# Substitutions in a minibinder against a Katanobacteria nuclease domain protein

The target is the Phage-Barnase-EndoU-ColicinE5/D-RelE like nuclease 3 domain-containing protein from Katanobacteria.

Target sequence: MINTLVNLEDQEEIYTAKSPNGKTIRTHTDYWSKIKNVKHQELKYSLQDALGTISNPDFIHKSLKDDTMQIFYKTQEDGFCLICVVKALNGEGFLVTAYQTKKPKPKGELIWQK

Starting binder sequence: MSEEEGMTEEELMEAFKLFLRFLSEAEKNGGSYEDVYKAIKKSDRARYLKSLFFFFFEDEDDDD

Co-folded model of the target and the binder:
Amino acid sequence: MINTLVNLEDQEEIYTAKSPNGKTIRTHTDYWSKIKNVKHQELKYSLQDALGTISNPDFIHKSLKDDTMQIFYKTQEDGFCLICVVKALNGEGFLVTAYQTKKPKPKGELIWQK
Amino acid sequence: MSEEEGMTEEELMEAFKLFLRFLSEAEKNGGSYEDVYKAIKKSDRARYLKSLFFFFFEDEDDDD
Repeated sequence: MINTLVNLEDQEEIYTAKSPNGKTIRTHTDYWSKIKNVKHQELKYSLQDALGTISNPDFIHKSLKDDTMQIFYKTQEDGFCLICVVKALNGEGFLVTAYQTKKPKPKGELIWQK
Repeated sequence: MSEEEGMTEEELMEAFKLFLRFLSEAEKNGGSYEDVYKAIKKSDRARYLKSLFFFFFEDEDDDD
């Protein structure tokens, strides 16, 4: 997978994905590492898998807890659903966390589907 | 949070960077949720960072 965004003026690598509902979602490689190291050590997917879920999800729901949070769902080849939680403001956003489950249970308003 | 409604993209990026710094310090020290939360409370962006904290540490809480 080719790195689609490289910020050569900064020393941190920033990755972006454009969601089908028009958001540009950013994250840093360090932040992805924190998601895996601090919270979801079981997470077996790469940052590229998360970016793919944001750019080509099966569906997106709003969070019941916060209207600015959007939850992206994509079932992977091994049958797990990779779920990416995104904080979105206008046309921009950031990956907040990610996890996996075999039984996704979306609860907020459906805002986009393939 | 009314502060979030007025945030620029730059302010949002800075808030995420600050949150990342707090996570890094807790990880390095073998810290807990409380250490991250304490650092957030001292920050001048506490309201926004509390939202990130709760979403980051709150799971998909209704698994079967």

All structures and binding changes described here are computational predictions, not experimental observations.

## 1. F19P, Y48F and E60D

In the starting binder, our parent sequence, F19 (helix 1), Y48 (helix 3) and E60 (the tail) rest against the target's Y31, K87 and Y99, respectively. Introduced together, F19P, Y48F and E60D give a predicted affinity that is compromised. No reliable pose emerges. Proline may disrupt helix 1, but its effect is not isolated.

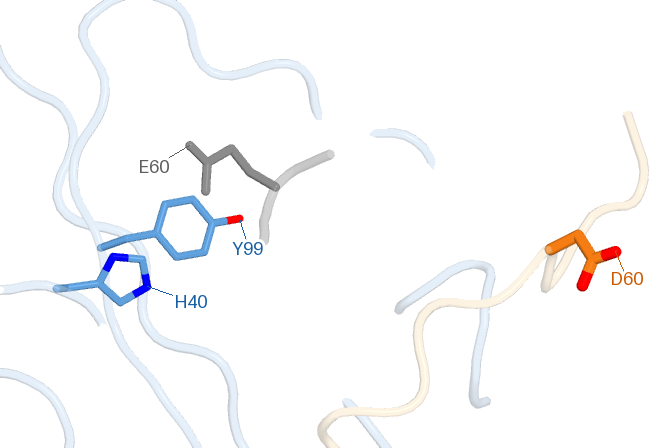
E60D near target H40 and Y99, with the old side chain in gray, the new one in orange and target residues in blue. Dashes in these pictures mark polar contacts in a single prediction; only those that persist from model to model count as bonds in the text.

## 2. D59G, E60K and D64Q

In the binder's tail, E60 lies against target Y99, while D59 grazes target K39 and H40, and D64 grazes target K103 and K105. These substitutions are predicted to be neutral for binding. G59 has no lasting contact, and K60 and Q64 only brush the target, suggesting that these tail acids contribute little at this stage.

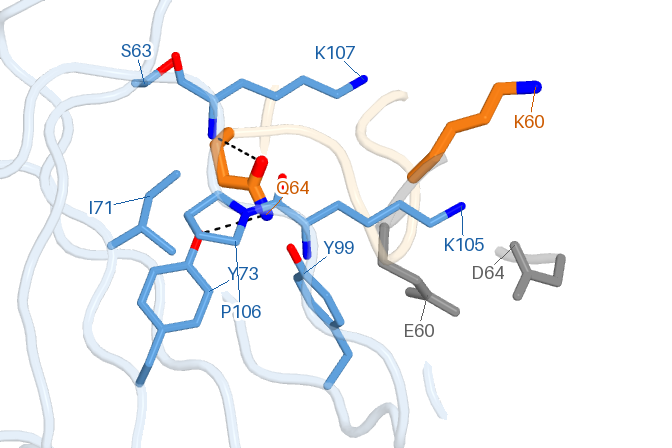
D64Q and E60K with target Y73, Y99, K105 and K107.

## 3. M13T, L23D and F55Y

On binder helix 1, M13 contacts target F94 and L23 contacts target K34. On helix 3, F55 meets target S63, K65, D66 and M69. If all three substitutions are applied, binding is expected to go down. The variant cannot be placed with confidence. Threonine and aspartate are poor helix formers, which may contribute.

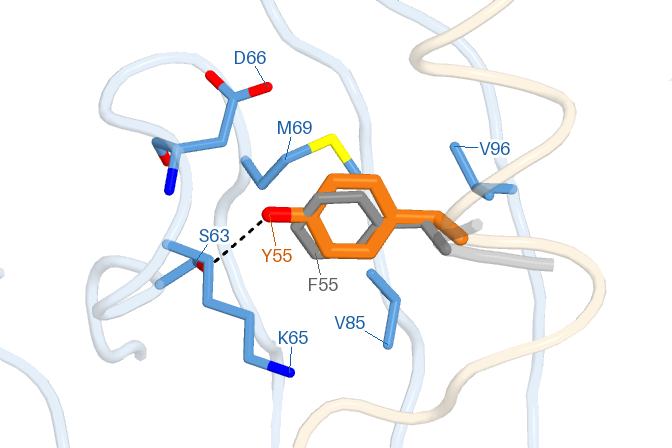
F55Y with target S63, K65, D66 and M69.

## 4. L23E, E27A and Y48W

Binder L23 packs against target K34, E27 forms a salt bridge with that lysine, and Y48 leans on target K87. With these substitutions, the binder is expected to bind less tightly. Its pose is uncertain. Alanine cannot keep the salt bridge, a plausible cost, though either other change could also matter.

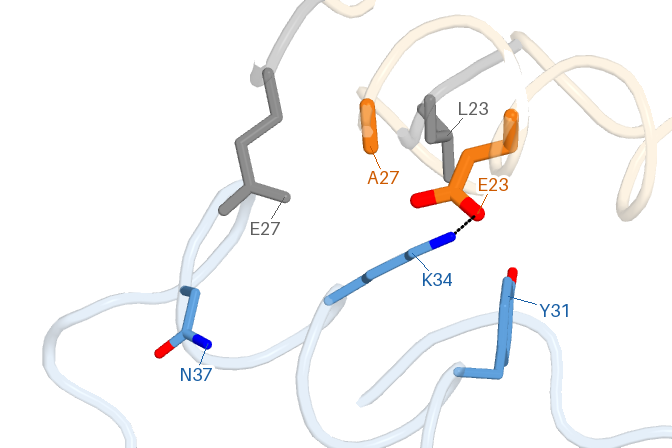
L23E and E27A with target Y31, K34 and N37.

## 5. F56L and D64Q

F56, on binder helix 3, packs against target Y31, K34, I35 and V38, and its backbone hydrogen-bonds to target K39. Binder D64 skims target K103 and K105. Together, F56L and D64Q give a predicted affinity that is conserved. Without a dependable pose, there are no contacts to explain this.

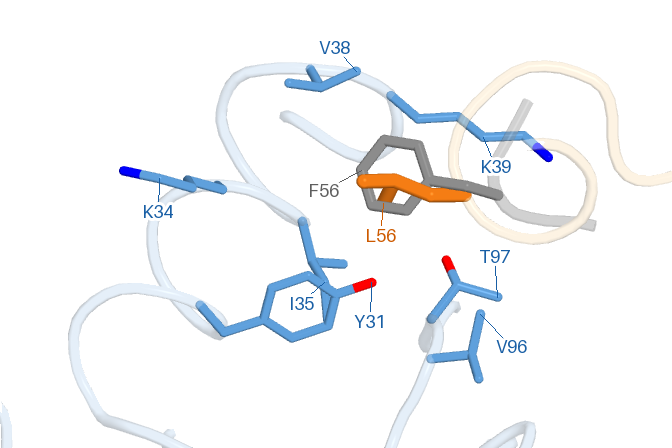
F56L with target Y31, K34, I35, V38 and K39.

## 6. D64Q

Here the only change is at the binder's last residue, D64, with its faint contacts to target K103 and K105. D64Q is predicted to be neutral for binding. The glutamine merely grazes target K107, so the position probably matters little in this pose.

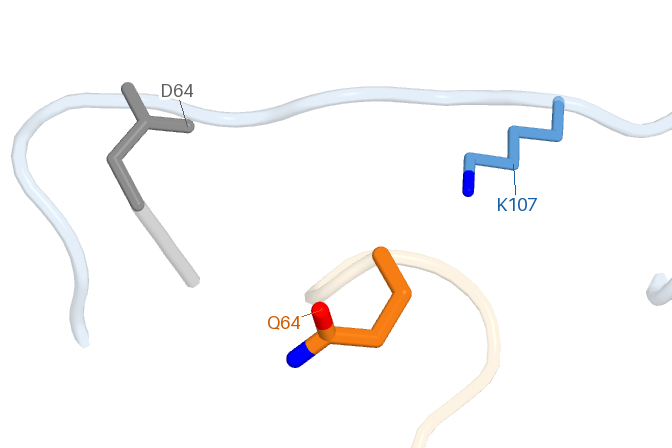
D64Q beside target K107.

## 7. F56L

This variant isolates the change at binder F56, whose ring lies against target Y31, K34, I35 and V38. If F56L is applied, predicted binding stays flat. Leucine keeps the contacts with I35 and V38, suggesting that a smaller hydrophobic side chain suffices. The parent sequence is still the starting binder.

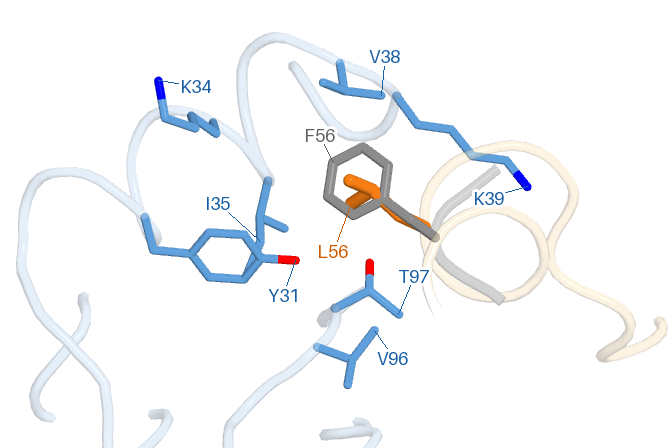
F56L with target Y31, I35, V38 and V96.

## 8. K17Q

K17, on binder helix 1, makes only glancing contact with target H28. With K17Q, the binder is expected to bind about as tightly. Glutamine finds no steady partner, as fits a position at the rim of the interface.

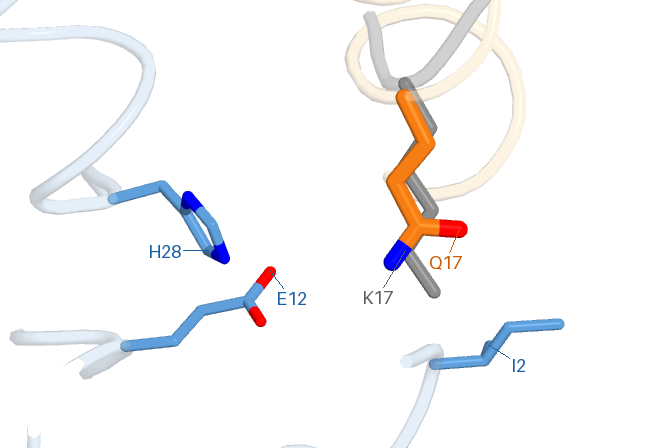
K17Q with target I2, E12 and H28.

## 9. F16Y, E60R and D64E

F16, on binder helix 1, sits against target Y31, F94 and V96. In the tail, E60 contacts target Y99 and D64 skims target K103 and K105. These substitutions give a computed affinity that is conserved.

Binder Y16 packs on target H28, Y31 and F94 and hydrogen-bonds to the backbone of target L95. R60, however, sits near the like-charged target K65, and E64 hardly engages. Gains and losses may cancel.

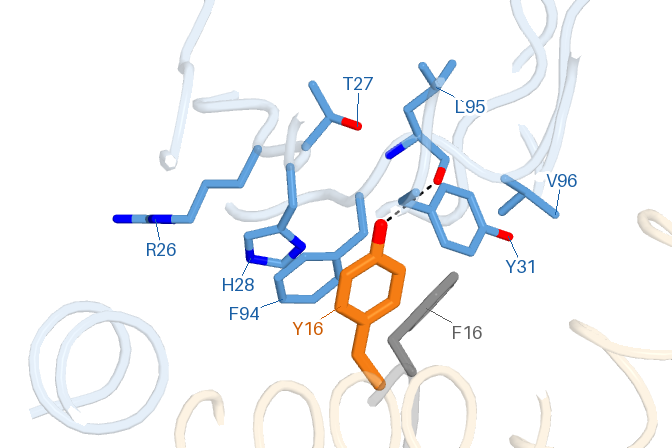
F16Y with target H28, Y31, F94 and L95.

## 10. Y48F, F55H and F56L

All three positions lie on binder helix 3. Y48 contacts target K87; F55 contacts target S63, K65, D66 and M69; and F56 contacts target Y31, K34, I35 and V38. The combination is predicted to be favorable for binding and becomes the parent sequence.

The pose shifts. Binder F48 now packs on target L89 and F94 as well as K87, a nonpolar setting that may suit a ring without a hydroxyl. H55 hydrogen-bonds to target D66 while still touching M69, and L56 packs on target Y31 and I35. F56L alone was neutral, so the gain probably involves one or both other substitutions.

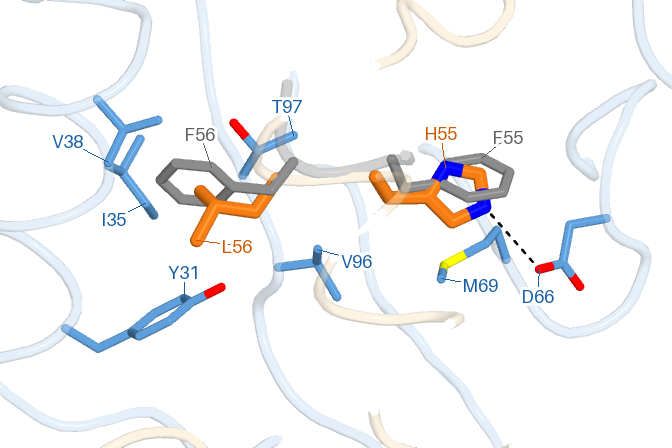
F55H and F56L with target Y31, I35, D66 and M69.

## 11. E27G

E27, on binder helix 1, forms a salt bridge with target K34. If E27G is applied, binding is expected to go down. No trustworthy pose is found. Glycine removes the charge and can loosen a helix, and either could be responsible. The loss in variant 4, which includes E27A, is consistent with the salt bridge mattering.

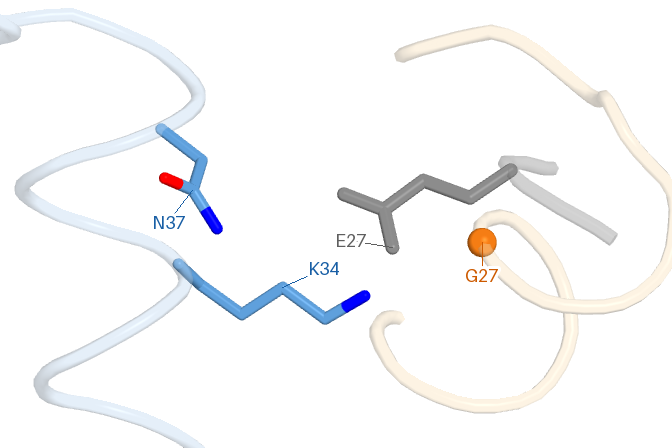
E27G with target K34 and N37.

## 12. E5K and S24N

E5, in the binder's N-terminal loop, hydrogen-bonds through its backbone to target N90. S24, on helix 1, hydrogen-bonds to target K34. With E5K and S24N, the binder is expected to bind more tightly, and both are carried forward.

Both hydrogen bonds survive, and binder K5 adds a salt bridge to target D67. Elsewhere, binder D63 gains contact with target Y73. The new charge pair could explain the gain, though neither substitution is tested alone.

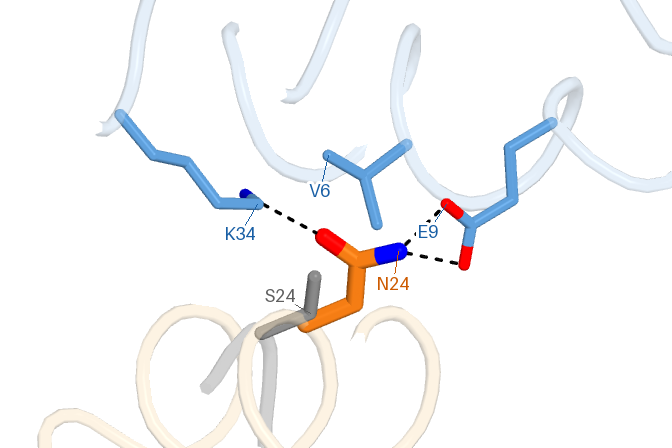
S24N with target V6, E9 and K34.

## 13. E9K and F48Y

E9, on binder helix 1, forms a salt bridge with target R26 while lying against the like-charged target E92. Binder F48 packs on target K87, L89 and F94. Introduced together, E9K and F48Y give a predicted affinity that is severely compromised.

The model settles on no clear pose. Lysine may be repelled by R26, and tyrosine returns a hydroxyl to a largely nonpolar contact; their effects cannot be separated.

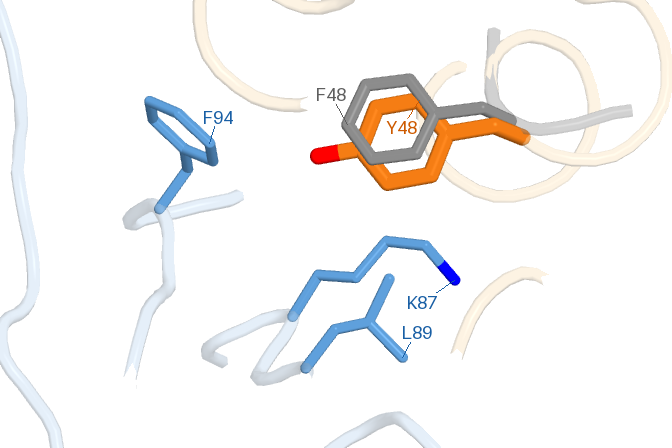
F48Y with target K87, L89 and F94.

## 14. L12Q, D63Y and D64Q

L12, on binder helix 1, contacts target L89, E92 and F94. In the tail, D63 packs on target Y73 and K105 and hydrogen-bonds to target Y99 and the K105 backbone, while D64 grazes target K107. These substitutions are predicted to be favorable for binding, and all enter the parent sequence.

Binder Q12 stays against L89 and F94. Y63 packs on target V85, T97 and Y99 and hydrogen-bonds to target K39. Q64 takes over D63's former contacts and adds a hydrogen bond to Y73. Binder H55 loses its hydrogen bonds to target D66 and K39. D64Q was neutral earlier, so it may help only once a neighboring aromatic ring anchors the tail.

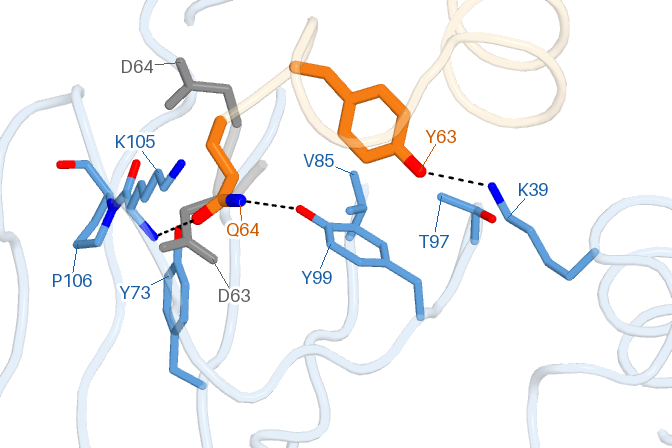
D63Y and D64Q with target K39, Y73, V85, T97, Y99 and K105.

## 15. M13E

M13, on binder helix 1, rests on target F94. If M13E is applied, predicted binding goes up, and the substitution is kept. Glutamate still packs on F94 and adds a hydrogen bond to target H28. Its length probably lets it do both, which the shorter threonine of variant 3 may not manage.

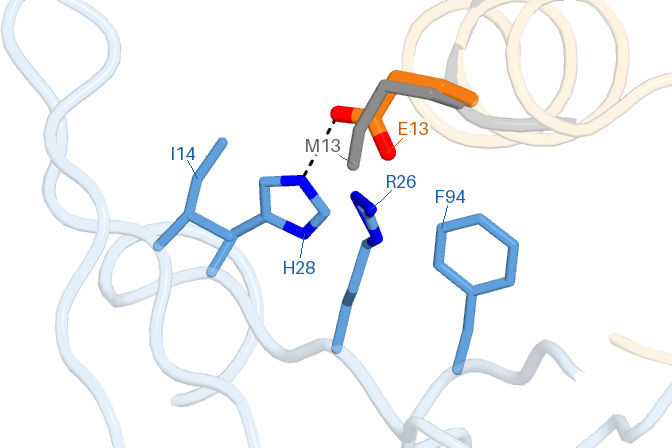
M13E with target I14, R26, H28 and F94.

## 16. L23M, Y33A and A39M

Binder L23 packs on target Y31 and K34, while Y33 and A39, on helix 2, have no steady target contacts. With these substitutions, the binder is expected to bind less tightly. M23 keeps the same partners and the other two positions remain out of contact, so the contacts do not explain the loss. The binder's own packing may suffer.

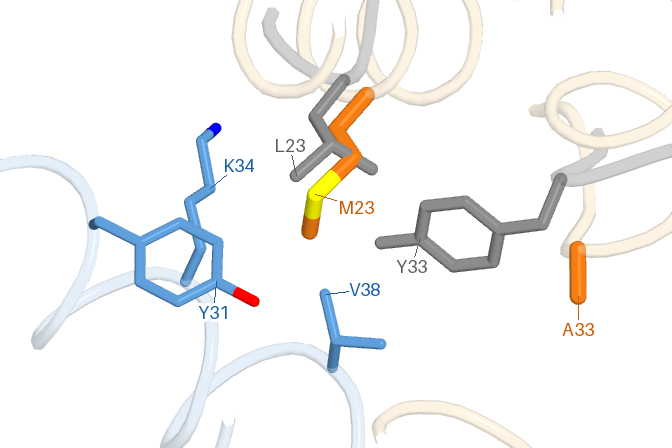
L23M and Y33A with target Y31, K34 and V38.

## What the predictions favor

Variant 15 is the best overall, with a confidently modelled interface and predicted binding far better than the start. It carries E5K, L12Q, M13E, S24N, Y48F, F55H, F56L, D63Y and D64Q.

Final binder sequence: MSEEKGMTEEEQEEAFKLFLRFLNEAEKNGGSYEDVYKAIKKSDRARFLKSLFFHLFEDEDDYQ

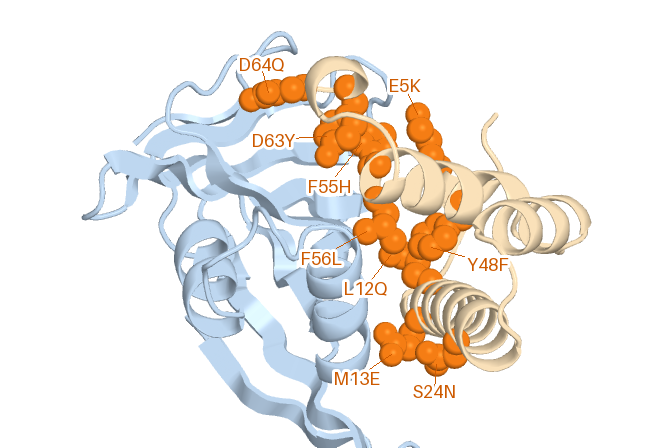
The final complex, with the target in pale blue, the binder in pale orange and side chains that differ from the start as orange spheres.

The predictions favor a hydrophobic center. Binder F16, F19, L20, L23 and L56 surround target Y31, with F16 also covering F94 and L56 reaching I35 and V38. On helix 3, phenylalanine suits position 48, against target K87 and L89, and histidine suits position 55, against target S63, M69 and V85, although these two are gained together.

Around that center, they favor matched polar side chains: glutamate at binder positions 9, 13 and 27, facing target R26, H28 and K34, with N24 also bonding to K34. Lysine at position 5 and glutamine at 12 both arrive in improved combinations. In the tail, the preferred pairing is an aromatic residue at 63, against target V85 and Y99, and glutamine at 64, bonding to target Y73 and the backbone around K105.

The clearest thing to avoid is glycine in place of binder E27. Proline in helix 1, lysine at 9 with tyrosine at 48, and replacements of L23 also warrant caution, though they appear only in combinations predicted to weaken binding.